# Side-chain replacements in a nanobody against a glycine betaine-binding protein

The target was the glycine betaine ABC transporter substrate-binding protein of an unclassified Nocardioides.

Target sequence: YMGKFPGDVVVVPEYVGGIVDFLNTTENGPEADRLTTTDADETIGNAQSLLEDKGITLLEPSEATDTNAFFVTQEYADSEGVSTLSDLEGKSVVLAAAPDCEDRPDCEGGLSEVYGIDVTKVLPLGFATDQTYQSVLDGESQLGLTSTTDGTLESQGLVLLEDDQSIQPAQNLVPAVSTEFLDENPEIAEPLEALMAALTTENLTELNGRMSVDREKPQDVARDFLESEGLL

Starting nanobody, numbered sequentially: QVQLQESGGGLVQAGGSLRLSCAASGSLFSMFSMGWYRQAPGKLRELVAAITRTGKINYADSVKGRFTISRDNAKNTVYLQMNSLKAEDTAVYYCNAEFRLDAPNSQYWGQGTQVTVSS

Modelled complex:
Amino acid sequence: YMGKFPGDVVVVPEYVGGIVDFLNTTENGPEADRLTTTDADETIGNAQSLLEDKGITLLEPSEATDTNAFFVTQEYADSEGVSTLSDLEGKSVVLAAAPDCEDRPDCEGGLSEVYGIDVTKVLPLGFATDQTYQSVLDGESQLGLTSTTDGTLESQGLVLLEDDQSIQPAQNLVPAVSTEFLDENPEIAEPLEALMAALTTENLTELNGRMSVDREKPQDVARDFLESEGLL
Amino acid sequence: QVQLQESGGGLVQAGGSLRLSCAASGSLFSMFSMGWYRQAPGKLRELVAAITRTGKINYADSVKGRFTISRDNAKNTVYLQMNSLKAEDTAVYYCNAEFRLDAPNSQYWGQGTQVTVSS
Repeated sequence: YMGKFPGDVVVVPEYVGGIVDFLNTTENGPEADRLTTTDADETIGNAQSLLEDKGITLLEPSEATDTNAFFVTQEYADSEGVSTLSDLEGKSVVLAAAPDCEDRPDCEGGLSEVYGIDVTKVLPLGFATDQTYQSVLDGESQLGLTSTTDGTLESQGLVLLEDDQSIQPAQNLVPAVSTEFLDENPEIAEPLEALMAALTTENLTELNGRMSVDREKPQDVARDFLESEGLL
Repeated sequence: QVQLQESGGGLVQAGGSLRLSCAASGSLFSMFSMGWYRQAPGKLRELVAAITRTGKINYADSVKGRFTISRDNAKNTVYLQMNSLKAEDTAVYYCNAEFRLDAPNSQYWGQGTQVTVSS
């Protein structure tokens, strides 16, 4: 998609932080100063010249987000009395996560430097992999890396801890549109923004779970959602 | 979007070698962290090796010293050189790509290639 957008593809569903980071990295290199913040509007504003230069317009973002997230077992959460990452301050954990997690401000770096969590070891088992989930379920790790919209956590007895000090960048779902196409077809904005307004992190997580756990077809899940929200 | 295609799997005698390749289509291969995972029947998919966009490398303990991951950004390809193969290395091997920095959900998987090590 990104190689063909804008151009052959004129509308792409994106995440605010993802598209901004992609454009900044491609134009200014992998060592460029970050433009992403924890606020979607600020992140878009920081990238306005990049978006304009590429002929891209971001429509109104959804409240739905998809960021990195950290989970524990429900049993651990109950026994330690934790529900947020701040509740882990000063505790020692083994973290199962992506191979590049160490020092990242949205991963090990943020957990240790912002939350004061004693991350004693990072096991490079991968982002949201079966091995990452199993490491936490077996107690080899206490904390694991996944996404906020992973619909499989509850069925495994796993629970997300809230990122209450916001180390994750803003990753609101957003329609990215060719500016030229939008100028020629301005009527596309209203239905896209209505869809964005209907989506929340919670209902997106539920929809993902219907596909991944309940094995429902994406088209059926999407149709049911659109009907229930009055968008059909 | 990134499409990944693995190749180089097959049947090999214990103690032998294979080289897996994963060709990526799409732009900006150099911006992705690349990895190889494997899954044997009845087992969980496990990380075998990863190489980040900056060249940091991680190996599973079970393959350390026997397997080597590398990447060729000019060819949009990641490789897994597998030496001294053992029966327990029998699995489907999957290529993985993850876009780095602030894009946590840009993860892509290949369809996998079978590696079978006979004793």

Nothing was measured experimentally; all structures and effects on binding were computed predictions.

1. D102N+P104G altered the binder's CDR3. Asp102 had formed a salt bridge with target Arg34 and a backbone hydrogen bond to Gln171, close to the like-charged Asp21 and Asp106; binder Pro104 had rested on target Thr67. Predicted affinity was retained, and the starting design remained the baseline. Both new residues made only glancing contacts, while binder Ala103 took over at Thr67. Reduced repulsion may have offset the lost bonds.

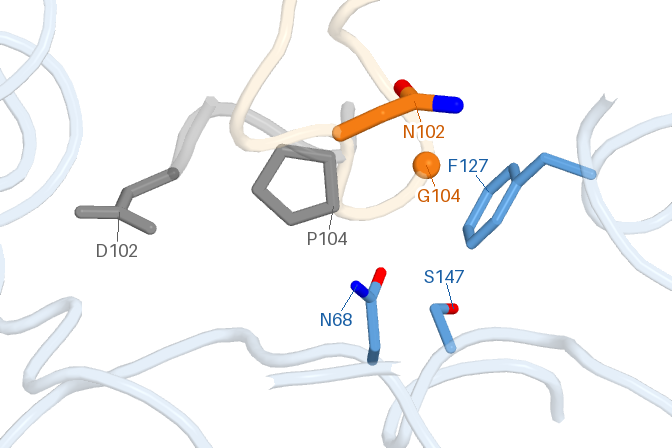
D102N+P104G near target Asn68, Phe127 and Ser147, with old side chains gray, new ones orange and target residues blue. Only one of the repeated predictions is pictured each time, with dashes for its possible hydrogen bonds; the text counts only contacts that most of the models share.

2. L28I+F99S replaced binder Leu28, which lay against target Phe22, and Phe99, which grazed target Asp21. With these in place, the binder was predicted to match the baseline, which was kept. Ile28 met target Phe22 and Thr26, Ser99 had no stable partner, and binder Asn105 reached target Tyr15. Either aliphatic side chain apparently suited Phe22.

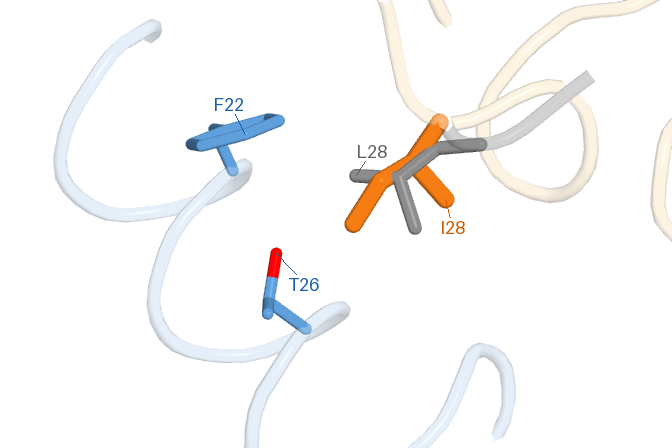
L28I beside target Phe22 and Thr26.

3. L101D+P104L changed two CDR3 residues that had touched target Asp21 and Thr67, respectively. The candidate's predicted affinity decreased sharply. No reliable pose emerged, although a carboxylate placed beside Asp21 would plausibly be repelled.

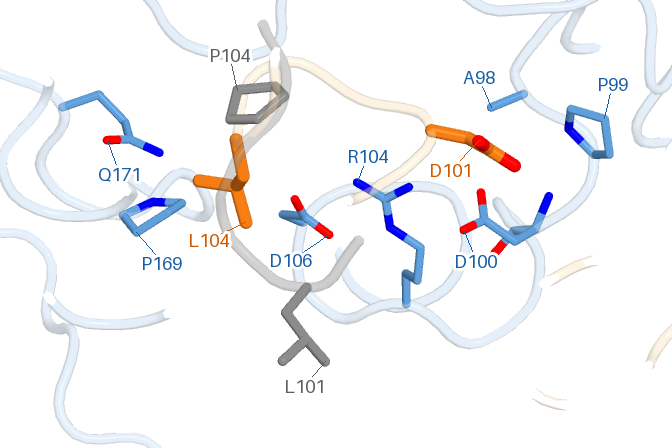
L101D+P104L overlaid on the baseline pose, near target Asp100, Arg104 and Asp106.

4. In N58D+R100I, binder Asn58 had hydrogen-bonded to the target's Pro99 backbone and contacted Pro124, while binder Arg100 had faced the like charge of target Arg104. Computed affinity was retained, and the baseline stood. Asp58 kept only the Pro124 contact, and Ile100 settled against Arg104. Losing a hydrogen bond and relieving a repulsion may have cancelled out.

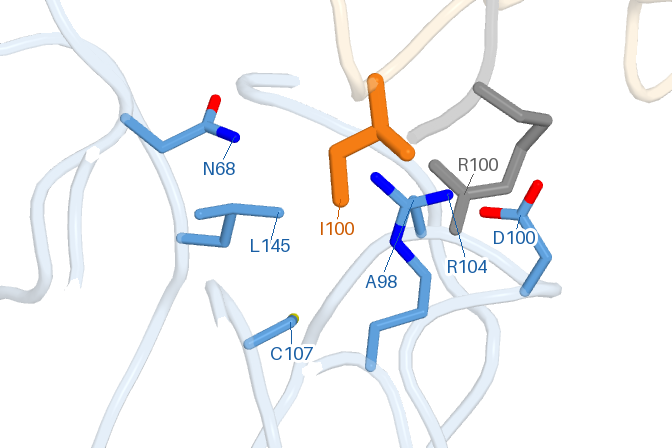
R100I among target Asn68, Asp100 and Arg104.

5. K56E+N58Q+F99L replaced the binder's salt-bridge partner for target Glu102, its hydrogen-bond donor to Pro99 and its slight contact with Asp21. The resulting binder was predicted to underperform the baseline. Its placement was uncertain; charge reversal opposite Glu102 was a likely contributor, though not tested alone.

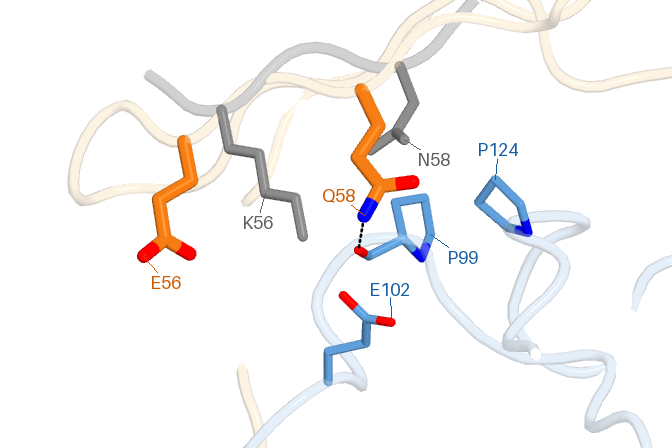
K56E+N58Q with target Pro99, Glu102 and Pro124.

6. E98T+L101G+P104S exchanged binder Glu98, which skimmed target Ala98 and Phe127, along with the residues resting on target Asp21 and Thr67. Modelled affinity decreased. No dependable pose was available to explain this, but adding glycine while removing proline may have loosened CDR3.

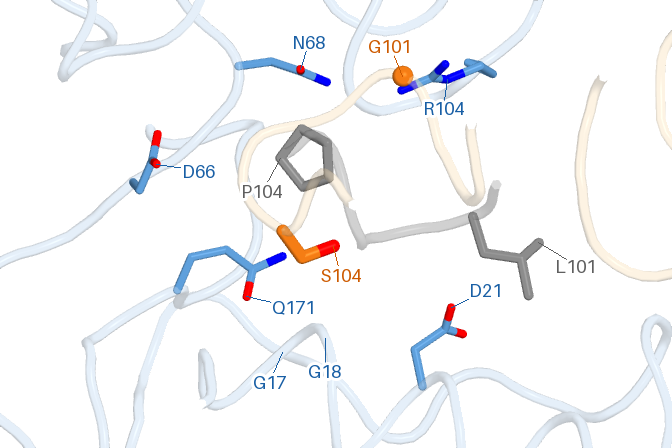
L101G+P104S overlaid on the baseline pose, near target Asp21, Asp66 and Asn68.

7. S33R+N58G+R100K spanned all three binder loops. Ser33 had brushed target Asp100, Asn58 had bonded to target Pro99, and Arg100 had lain near target Arg104. Predicted affinity was greatly diminished versus the baseline. The complex could not be modelled confidently; Arg33 may have added unwelcome bulk and positive charge near Arg104, where Lys100 preserved the existing charge.

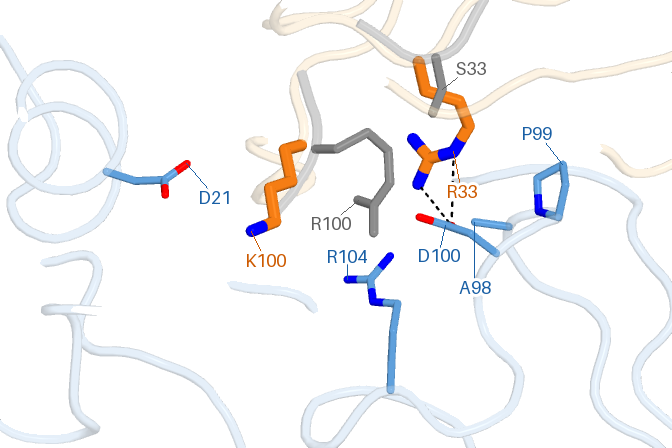
S33R+R100K with target Pro99, Asp100 and Arg104.

8. S27K+L101F+P104Y changed binder Ser27, at the fringe of target Gly3 and Phe22, and the CDR3 contacts with target Asp21 and Thr67. With these replacements, the binder was expected to underperform the baseline. Its pose was unresolved, so crowding by the two aromatic rings remained a conjecture.

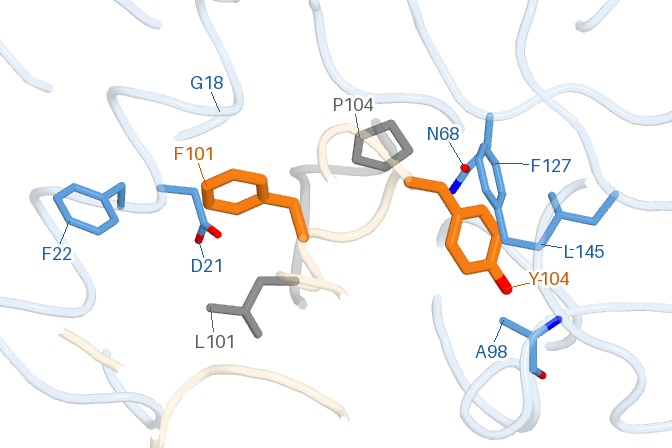
L101F+P104Y overlaid on the baseline pose, near target Asp21, Phe22 and Phe127.

9. F99K+D102Q+Q107R replaced binder residues that had, respectively, grazed target Asp21, paired with Arg34 and leaned on Phe127. The candidate's computed affinity decreased. No trustworthy pose was found, but a more positive CDR3 may have been unfavorable near target Arg104.

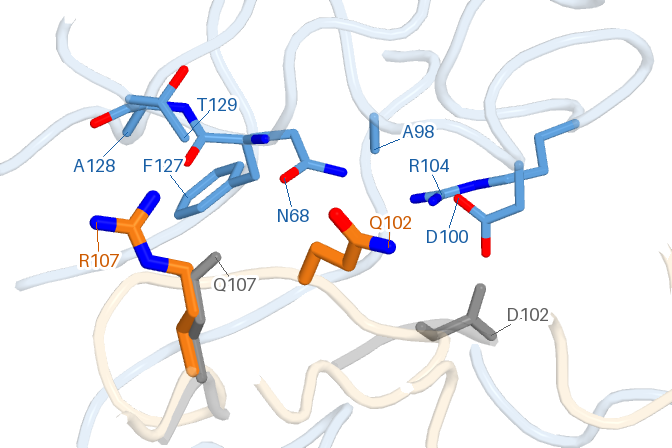
D102Q+Q107R overlaid on the baseline pose, near target Arg104, Phe127 and Thr129.

10. In S33T+T52I+N58H, binder Ser33 had lightly touched target Asp100, Thr52 had packed against it, and Asn58 had engaged target Pro99 and Pro124. Predicted affinity improved, and this candidate became the baseline. All three new side chains packed against Pro99; Ile52 also kept the Asp100 contact, and His58 kept both the backbone hydrogen bond and the Pro124 contact. Fuller enclosure of the nonpolar proline ring probably helped, although no single replacement could be credited.

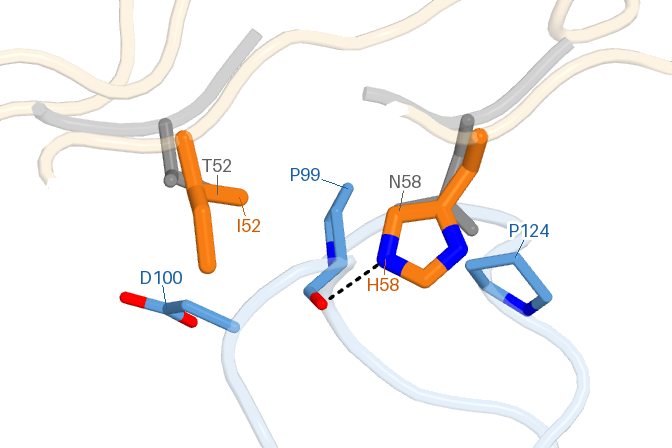
T52I+N58H around target Pro99, Asp100 and Pro124.

11. M31R+F99W+D102Y replaced binder Met31, on target Thr25 and Pro30, and Phe99, now on target Phe22. Binder Asp102 had bonded to target Arg34 and Thr36, touched Pro169 and lain near Asp21. With these in place, the binder was predicted to underperform the baseline. Arg31 hydrogen-bonded to the Thr25 backbone but left Pro30, Trp99 stayed on Phe22, and Tyr102 merely skimmed target Arg104. The lost contacts may have outweighed those gained.

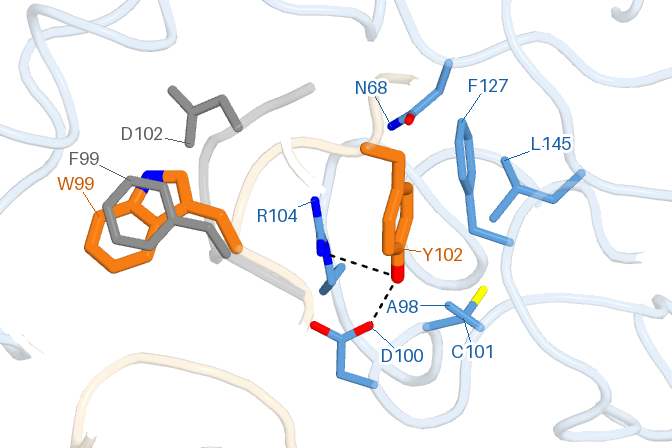
F99W+D102Y with target Asp100, Arg104 and Phe127.

12. R100S+A103S changed binder Arg100, which had formed a salt bridge with target Asp100 while pressing against Arg104, and binder Ala103, which had touched target Pro169 and made a backbone hydrogen bond to Gln171. Modelled affinity increased, and both replacements were carried forward. Ser100 hydrogen-bonded to Asp100 and still touched Arg104, while Ser103 added packing against Gln171. Binder Pro104 reached target Ser147, and binder Asn105 bonded to target Asn68, although CDR3 lost contacts with target Asp21, Phe22 and Arg34. A small, neutral hydroxyl probably satisfied Asp100 without repelling Arg104, but the two serines were not tested separately.

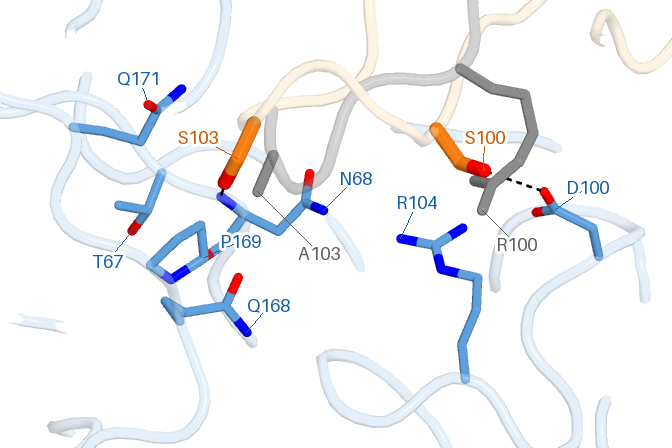
R100S+A103S with target Asp100, Arg104, Pro169 and Gln171.

13. T33R+N105F replaced binder Thr33, on target Pro99, and Asn105, which had hydrogen-bonded to target Asn68 and Arg104 and touched Phe127. Predicted affinity fell far below the baseline. The pose shifted: Arg33 formed a salt bridge with target Asp100 but approached Arg104, Phe105 moved to target Glu14 and Tyr15, and binder Ser100 lost its contacts. The new salt bridge seemingly could not compensate for the disrupted polar network.

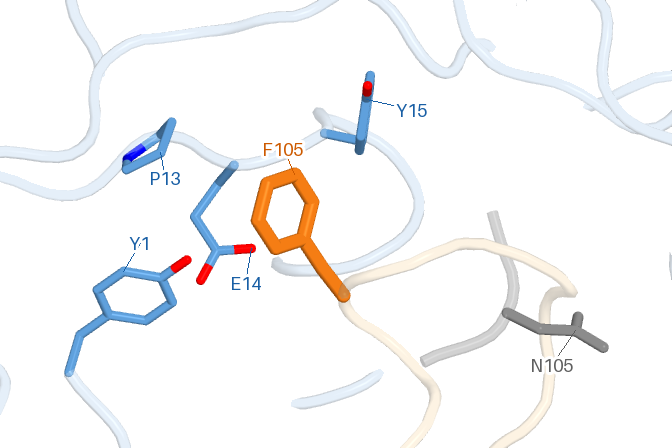
N105F with target Tyr1, Pro13, Glu14 and Tyr15.

14. In A50S+S100F+D102E, binder Ala50 had contacted target Pro99, Ser100 had engaged target Asp100 and Arg104, and Asp102 had brushed target Gly18. So modified, the binder was predicted to underperform the baseline. Ser50 stayed on Pro99, and Phe100 and Glu102 made backbone hydrogen bonds to Arg104, but the Asp100 bond vanished and binder His58 lost its hold on Pro99. The bulky ring may have unsettled the fit beyond its own site.

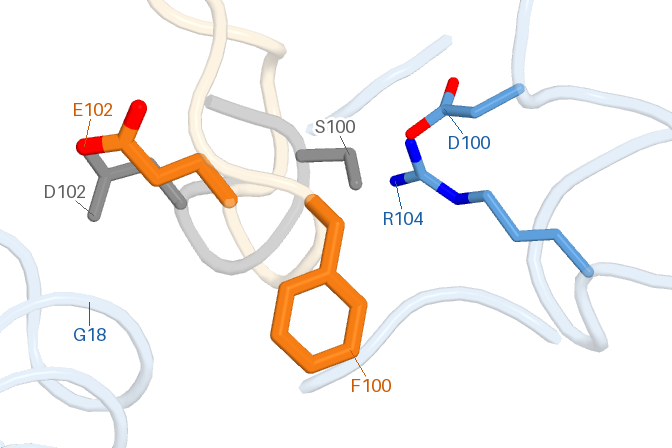
S100F+D102E near target Gly18, Asp100 and Arg104.

15. L28F+I52V+N105L altered binder Leu28, on target Phe22; Ile52, on target Pro99 and Asp100; and Asn105, bonded to target Asn68 and Arg104. The candidate's computed affinity decreased. Phe28 additionally reached target Met2 and Thr26, and Val52 kept the same partners, whereas Leu105 retained only target Phe127 and binder Ser103 left target Pro169. Leucine's inability to form side-chain hydrogen bonds offered the likeliest explanation.

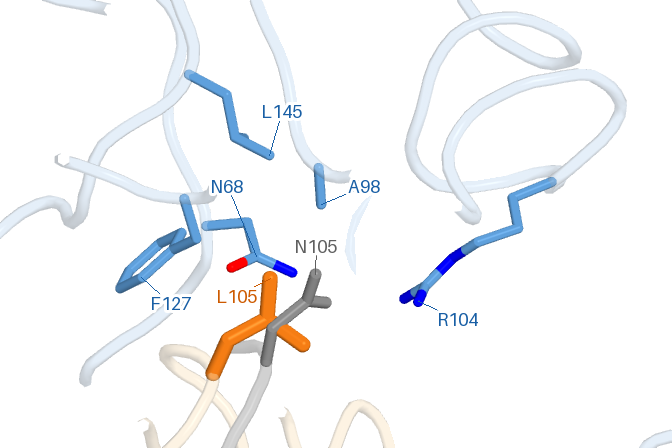
N105L among target Asn68, Arg104 and Phe127.

The best design was candidate 12, carrying S33T+T52I+N58H+R100S+A103S. It was predicted to bind far better than the starting nanobody, through a confidently modelled interface.

Final sequence: QVQLQESGGGLVQAGGSLRLSCAASGSLFSMFTMGWYRQAPGKLRELVAAIIRTGKIHYADSVKGRFTISRDNAKNTVYLQMNSLKAEDTAVYYCNAEFSLDSPNSQYWGQGTQVTVSS

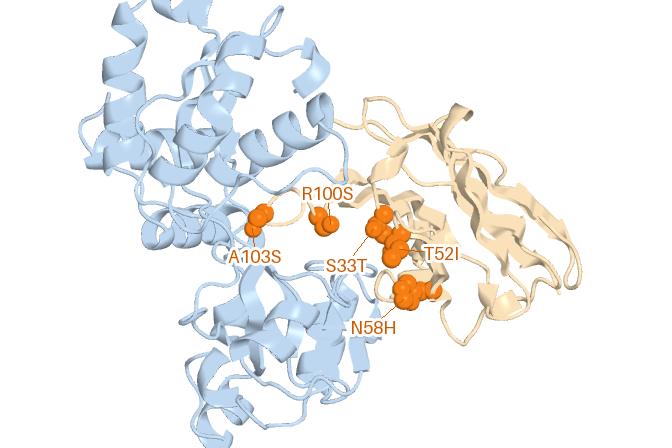
The final complex, with the target pale blue, the binder pale orange and the replaced side chains as orange spheres.

Overall, the predictions favored close packing around target Pro99 by binder Thr33, Ala50, Ile52 and His58, with a hydrogen-bond donor at 58 and a positive Lys56 opposite target Glu102. In CDR3 they favored compact, neutral side chains: Ser100 at target Asp100 and Arg104, Ser103 at target Pro169 and Gln171, Pro104 against target Thr67 and Phe127, and Asn105 bonding to target Asn68 and Arg104. An aliphatic binder residue 28 covered target Phe22, while framework Tyr37, Leu44 and Leu47 met the target stretch from Thr129 to Gln134.

The predictions disfavored candidates with arginine at binder position 33, glutamate at 56, phenylalanine at 100, hydrophobic residues at 105, or joint replacement of Leu101 and Pro104. Because replacements were always made in combination, each of these preferences remained an inference.